A phenylalanine, set among leucines and a valine on a helix, marked the binding site on the coenzyme Q-binding protein COQ10 of Rhodothalassium salexigens. Charged and polar residues bordered this hydrophobic surface. Every structure and verdict on binding described here came from calculation, and none from experiment.

The target sequence was: MATLSLARDVTFPRDHVYDIVADVARYPDFLPGFQAVRVEGHRGHELIVRQSLGLKGLRQTFRTYATFDRPNWIRIRTTERPFRTLDQVWRFEEPKSHQTRVRLDVEYTFSDPLVKRFSERLFPFLMRQSMDAFIDRARRTDPRRAGHNR

The starting minibinder, of 93 residues, was: DDDDEEEEDDDEEREEARAAEEIYFLMSMALKVLEHLVRKARRSSDGRREFRRKARSLLSLLEDNEGIFMRPDRRVRRFFRREARRLARRLRR

Computed backbone of the complex, before any changes:
Amino acid sequence: MATLSLARDVTFPRDHVYDIVADVARYPDFLPGFQAVRVEGHRGHELIVRQSLGLKGLRQTFRTYATFDRPNWIRIRTTERPFRTLDQVWRFEEPKSHQTRVRLDVEYTFSDPLVKRFSERLFPFLMRQSMDAFIDRARRTDPRRAGHNR
Amino acid sequence: DDDDEEEEDDDEEREEARAAEEIYFLMSMALKVLEHLVRKARRSSDGRREFRRKARSLLSLLEDNEGIFMRPDRRVRRFFRREARRLARRLRR
């Protein structure tokens, strides 16, 4: 079991940032490596999400199961290949007006020992790029973005 | 009477295939991130600074773990080597 934790402080409303992360169907528009996402339905409180990631022609398709507590947290899990296990928890805190802390805690497992060692360096890098892409998307779509006129 | 014989439990081959699939995923995502960074670099000076920093780190990581990348698929391995060399040349400029 490997873990990583990321955090970013941003000046966007919490609901806005939350909704960017929650809108899984739009991930292919801005997240590197997402080729397609299809919401397949619900199972109780879980959203069933089918994702195709990676290189065209070599993409891997698997399902994740997402639960939501808007605007506080999102949990995304899978036990499907290429993961042995994946458990992501996104948390959104608003310690002050107009200031949001976005946190991502991930637990993940790959099966092969060499892959595990490599993934401890590469997977955090990939998740940081995803976090950067989410924040960039939120900045570009901030409903309060009237331009900086001062 | 069924004399169909199921040979051999291929657990070791399935473990190797799973390991290859895992490597595939990681390599594939790394390449997509590199492509994304190149596109951003073409759009702005902020993108070029981000590319220089992040791509150098990623290429170093891939080079340090080249052995893993040599195993699962010749076409993917060849593609990653070509892309790594291309990006290394850009970083020197």

The binder's first helix ran from target Arg81 to target Pro32, while its second lay against target Phe118 and Phe125. Each design was built from, and compared with, the working design, meaning the best so far. Throughout, mutated residues belong to the binder and their contact partners to the target.

The first design had lysine in place of Glu22, glutamate in place of Ser28, glutamine in place of Leu61 and tyrosine in place of Phe69. Predicted binding was greatly reduced. No reliable pose emerged, so the cause remained uncertain, although Glu22 had hydrogen-bonded to Ser111 and Asp112, Ser28 had fitted against Gly54 and Leu55, and Leu61 had covered hydrophobic Phe118 and Leu122.

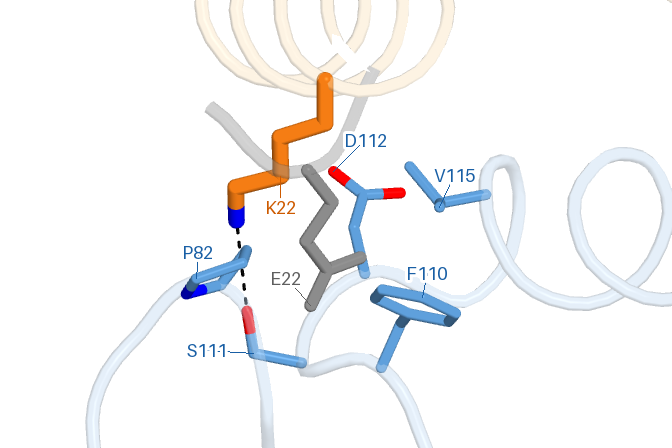
Lysine in place of Glu22 near target Ser111 and Asp112, with the old side chain gray, the new one orange and target residues blue. In every panel, a dashed line is a polar contact in that particular model; a bond that most other predictions lack is treated as absent in the text.

Isoleucine in place of Glu22, tryptophan in place of Leu26 and tyrosine in place of Val76 left predicted binding essentially unchanged. The tryptophan reached further, to Phe123 and Leu126, and hydrogen-bonded to Ser119. This may have offset the hydrogen bonds lost at position 22 and the contact with Leu58 lost at 76.

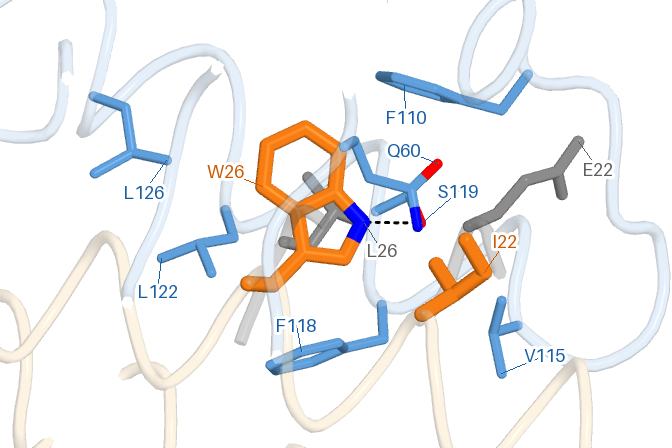
Tryptophan in place of Leu26 and isoleucine in place of Glu22, with target Phe110, Val115 and Phe118.

With lysine in place of Arg18, aspartate in place of Glu21 and tyrosine in place of Phe69, the design performed comparably in silico. The aspartate kept the salt bridge to Arg81 but lost the backbone hydrogen bond with Gln60. The lysine still touched Arg81, and the tyrosine reached Phe118.

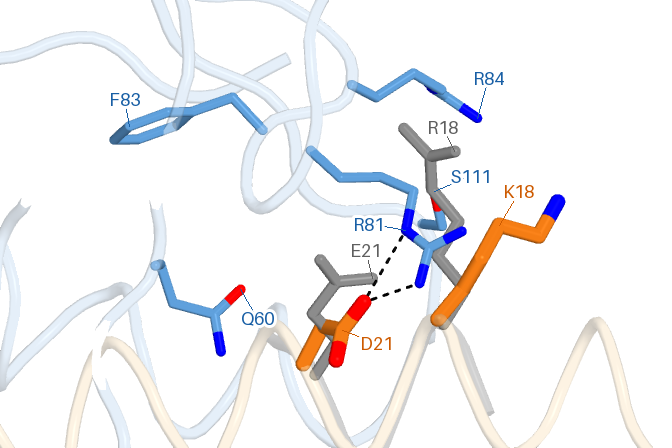
Aspartate in place of Glu21 and lysine in place of Arg18, with target Gln60 and Arg81.

Lysine in place of Arg18, phenylalanine in place of Met29 and glutamate in place of Leu31 were strongly disfavored by the calculation. The ring at 29 lost methionine's contact with Leu53, and the glutamate only grazed Leu55. Since the lysine had just been tolerated, disturbed hydrophobic packing seemed the likelier cause.

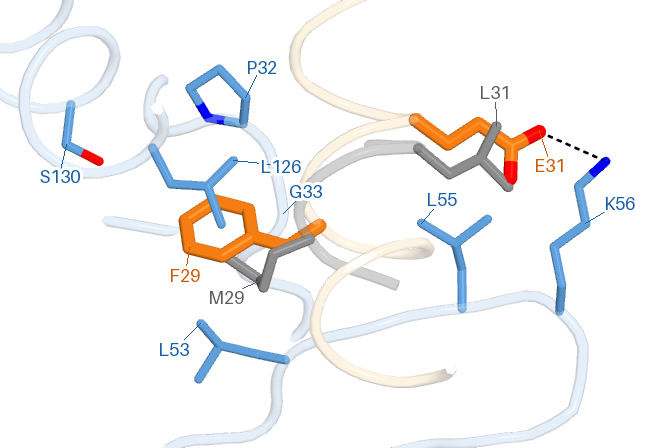
Phenylalanine in place of Met29 and glutamate in place of Leu31, with target Leu53, Leu55 and Leu126.

Predicted binding was weaker with lysine in place of Glu15, aspartate in place of Glu21, arginine in place of Glu22 and isoleucine in place of Val76. Positions 21 and 76 lost steady contact. The arginine gave up the hydrogen bonds to Ser111 and Asp112 and brought positive charge near Arg81, probably a repulsive pairing.

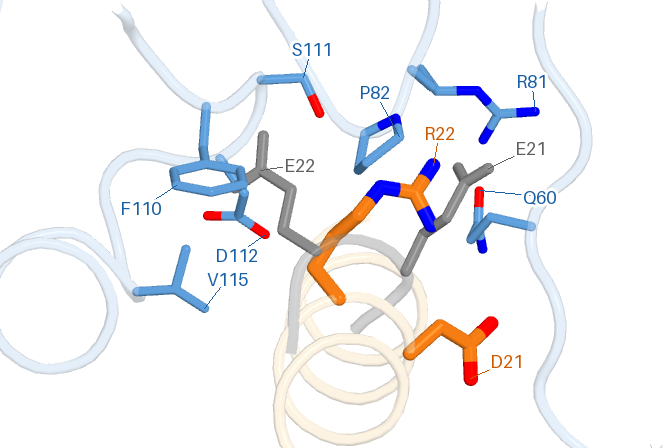
Arginine in place of Glu22 and aspartate in place of Glu21, with target Arg81, Ser111 and Asp112.

Lysine in place of Arg18, arginine in place of His36 and leucine in place of Phe69 made little difference to predicted binding. The arginine still touched Pro32 and added a salt bridge to Asp136, while the leucine met Phe118. Binder Glu21, however, lost its bridge to Arg81.

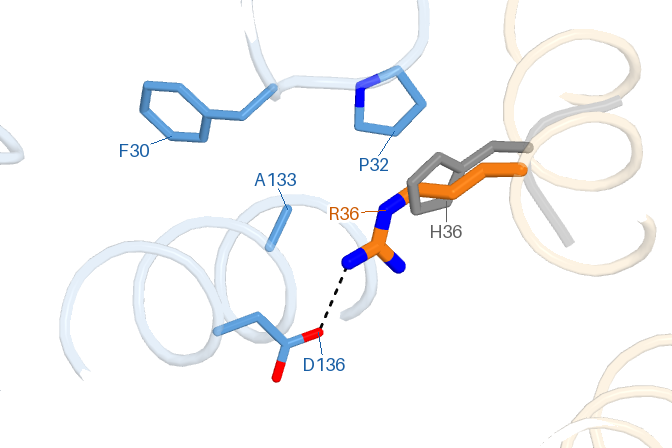
Arginine in place of His36, with target Pro32, Ala133 and Asp136.

A design with histidine in place of Lys32, tyrosine in place of Lys54 and phenylalanine in place of Leu62 underperformed by a wide margin in silico. The histidine gained hydrogen bonds, and position 62 remained marginal. The tyrosine, though, surrendered a salt bridge to Asp132 and a hydrogen bond to Gln129 while scarcely touching the target, making it the leading suspect.

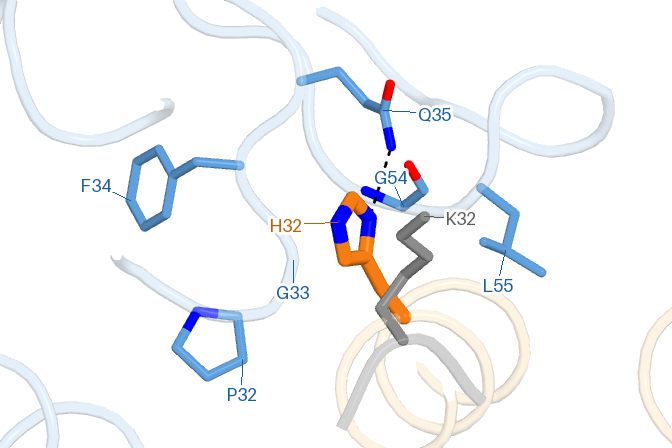
Histidine in place of Lys32, with target Pro32, Gln35 and Gly54.

For tyrosine in place of Ile68, valine in place of Phe69 and phenylalanine in place of Val76, predicted binding was about the same. The tyrosine added contact with Val115 and a hydrogen bond to the Leu114 backbone, to no evident benefit. Position 69 stayed clear of the target, and 76 still met Leu58.

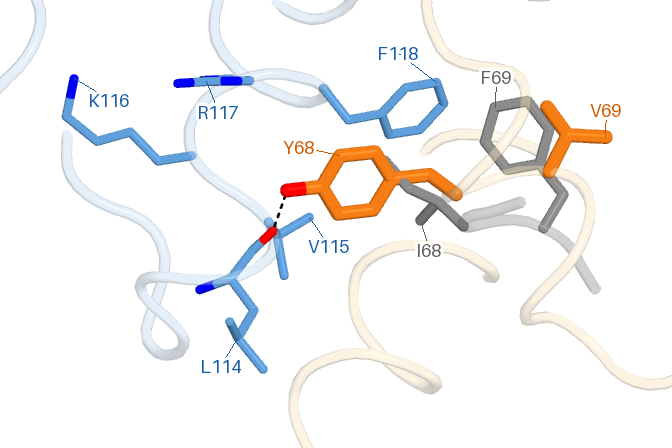
Tyrosine in place of Ile68 and valine in place of Phe69, with target Leu114, Val115 and Phe118.

The calculation was indifferent to arginine in place of Glu21, aspartate in place of Glu22 and leucine in place of Phe69. Position 21 lost its salt bridge to Arg81, but the aspartate took over that role and hydrogen-bonded to Gln60, suggesting that either position could supply the acid. The leucine again met Phe118.

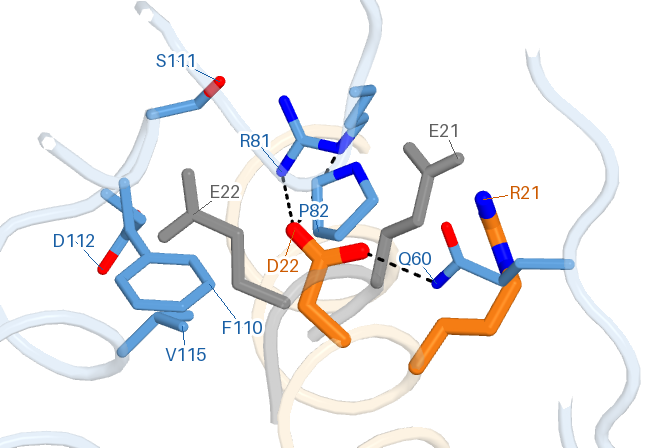
Aspartate in place of Glu22 and arginine in place of Glu21, with target Gln60 and Arg81.

With aspartate in place of Glu7, phenylalanine in place of Leu26 and glutamate in place of Ser57, predicted binding was improved, and this became the working design. The ring exchanged Leu122 for Pro82, Phe83 and Val115, extending into an aromatic-rich patch. Position 57, previously uninvolved, lay against Phe125 and paired with Arg128. Either could explain the gain, as position 7 made no contact. The Arg81 bridge also passed from binder Glu21 to Glu22.

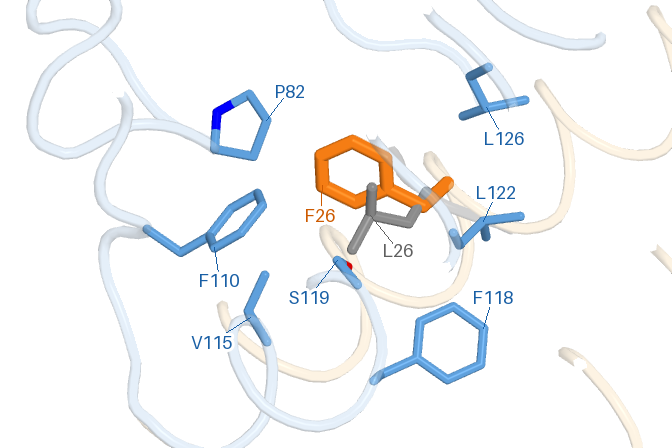
Phenylalanine in place of Leu26, with target Pro82, Phe110, Val115 and Phe118.

Methionine in place of Phe25, alanine in place of Lys32 and glutamine in place of Asp64 left predicted binding roughly level. The methionine retained Leu53 and Gln60, the alanine retained Pro32 and Leu55, and a hydrogen bond replaced the salt bridge to Arg121. The contacts given up appeared dispensable.

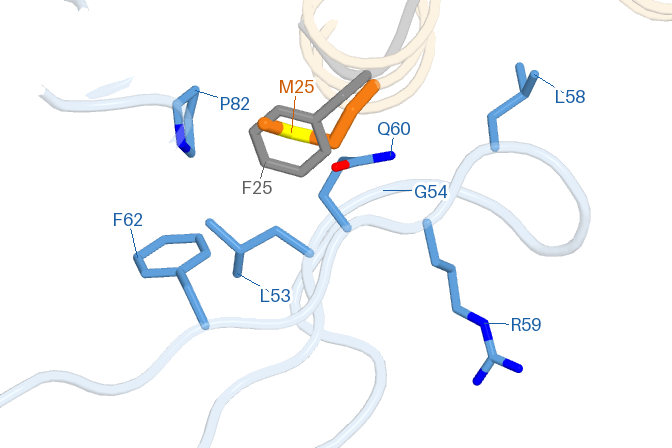
Methionine in place of Phe25, with target Leu53, Gln60 and Pro82.

The calculation disfavored glutamine in place of Arg18, aspartate in place of Glu22 and phenylalanine in place of Leu58. The glutamine hydrogen-bonded to Arg81, and the aspartate kept its salt bridge there. The likelier liability was the second helix, where position 58 lost Phe125 and binder Lys54 lost Gln129.

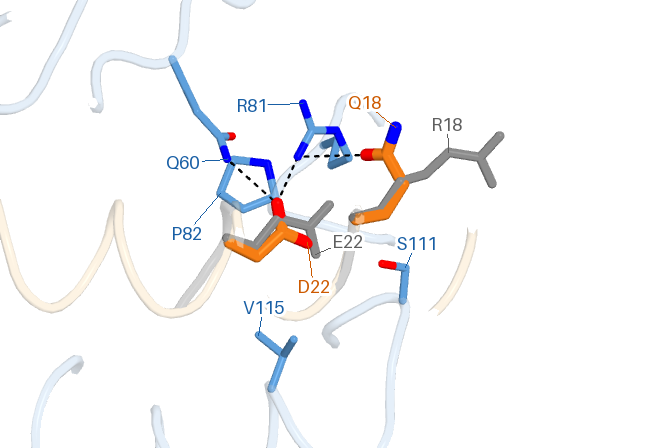
Aspartate in place of Glu22 and glutamine in place of Arg18, with target Gln60 and Arg81.

Lysine in place of Arg18, arginine in place of Glu21, glutamate in place of Tyr24 and isoleucine in place of Leu61 outperformed the working design in silico and were all carried forward. The contacts offered little explanation. The isoleucine kept Arg121, Leu122 and Phe125, and positions 18 and 21 kept their partners, although the glutamate settled against Leu58 and binder Asn65 gained a hydrogen bond to the Phe118 backbone.

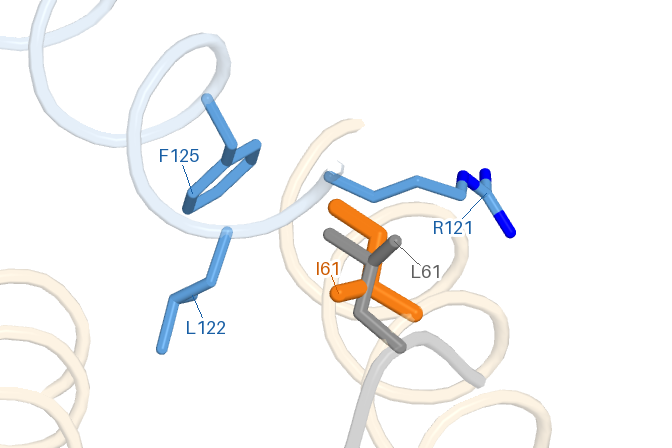
Isoleucine in place of Leu61, with target Arg121, Leu122 and Phe125.

Aspartate in place of Glu22, proline in place of Ile23, lysine in place of Glu24 and tyrosine in place of Phe26 made predicted binding far weaker. Proline, which lacks the amide hydrogen needed within a helix, lost Leu114, Val115 and Phe118. The tyrosine lost Pro82 and Val115, perhaps because its hydroxyl suited the patch poorly. The aspartate still bridged Arg81 but neared acidic Asp112, while the lysine kept Leu58.

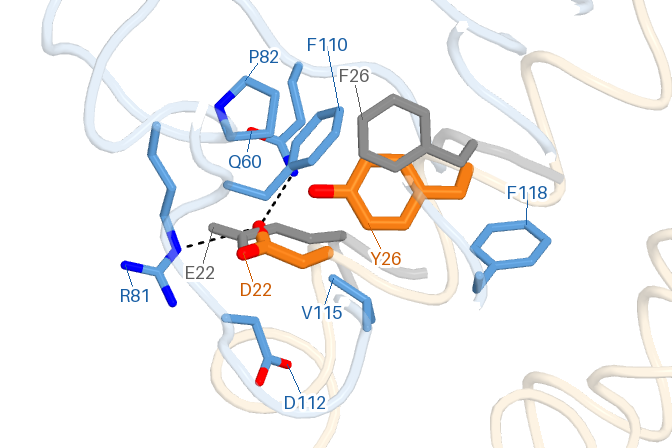
Tyrosine in place of Phe26 and aspartate in place of Glu22, with target Arg81, Pro82, Phe110 and Val115.

A design carrying aspartate in place of Glu22, leucine in place of Phe25 and glutamate in place of Arg42 was favored by the calculation and became the working design. The aspartate held Arg81 and added a hydrogen bond to Ser111, the leucine kept Leu53, Gln60 and Pro82, and position 42 made no contact. Binder Phe26 now reached Phe123, suggesting a better-seated helix. Aspartate had also appeared in neutral and disfavored designs, so it could not be credited alone.

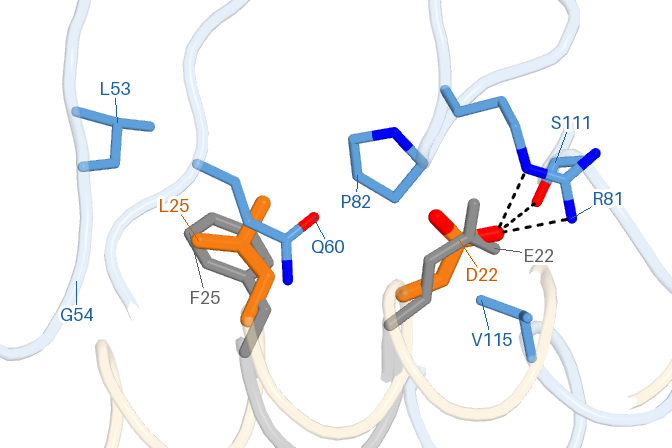
Aspartate in place of Glu22 and leucine in place of Phe25, with target Leu53, Arg81 and Ser111.

Predicted binding was essentially unchanged by valine in place of Phe26, phenylalanine in place of Val33 and isoleucine in place of Leu62. The valine retained only Val115 and Phe118, the new ring added Pro32, and position 62 stayed peripheral. Compensation was possible, including a salt bridge from binder Arg71 to Asp112, but a ring at 26 was apparently not essential.

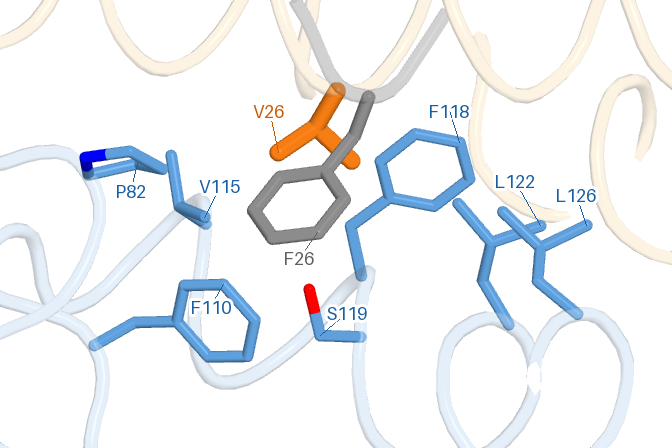
Valine in place of Phe26, with target Phe110, Val115 and Phe118.

Serine in place of Asp22, threonine in place of Glu57 and glycine in place of Asn65 reduced predicted binding. The serine lost both Arg81 and Ser111, while the threonine kept Phe125. The glycine lost the hydrogen bond and most contact with Phe118, and may also have loosened the helix.

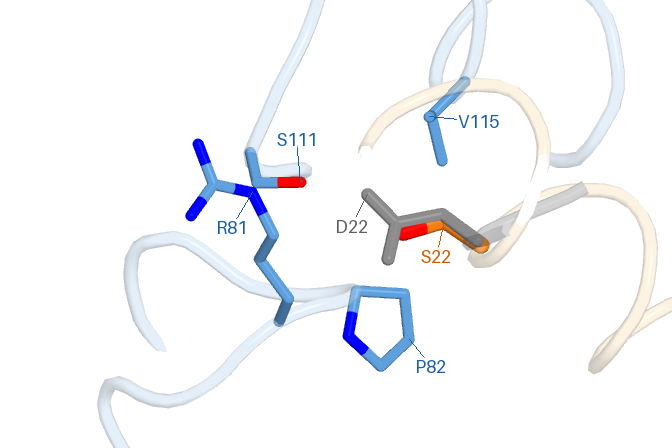
Serine in place of Asp22, with target Arg81, Pro82 and Ser111.

The best design overall was therefore the one that added Asp22, Leu25 and Glu42 to the retained Asp7, Lys18, Arg21, Glu24, Phe26, Glu57 and Ile61. Its modelled interface was confident, and its predicted binding far stronger than at the start.

Its sequence was: DDDDEEDEDDDEEREEAKAARDIELFMSMALKVLEHLVRKAERSSDGRREFRRKARELLSILEDNEGIFMRPDRRVRRFFRREARRLARRLRR

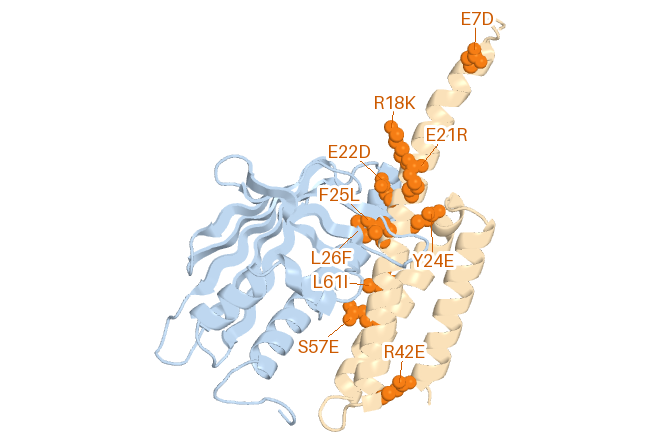
The final complex, with the target pale blue, the binder pale orange and side chains differing from the start as orange spheres.

Although mutations were never tested singly, the predictions favored a hydrophobic core with matched polar edges. On the binder's first helix, they favored Ile23 against target Val115 and Phe118, leucine or a similar residue at 25 and Met29 against target Leu53, and a hydrophobic residue at 26, with phenylalanine in the best designs. On the second, they favored aliphatic residues at 58 and 61 against target Phe125. At the edges, they favored an acid at binder position 21 or 22 for target Arg81, Lys54 for target Asp132, and Asn65 for the target Phe118 backbone. Binder changes best avoided, having appeared only in disfavored designs, included positive charge at 22, proline at 23, tyrosine at 26 or 54, phenylalanine at 29 or 58, glutamate at 28 or 31, glutamine at 61 and glycine at 65.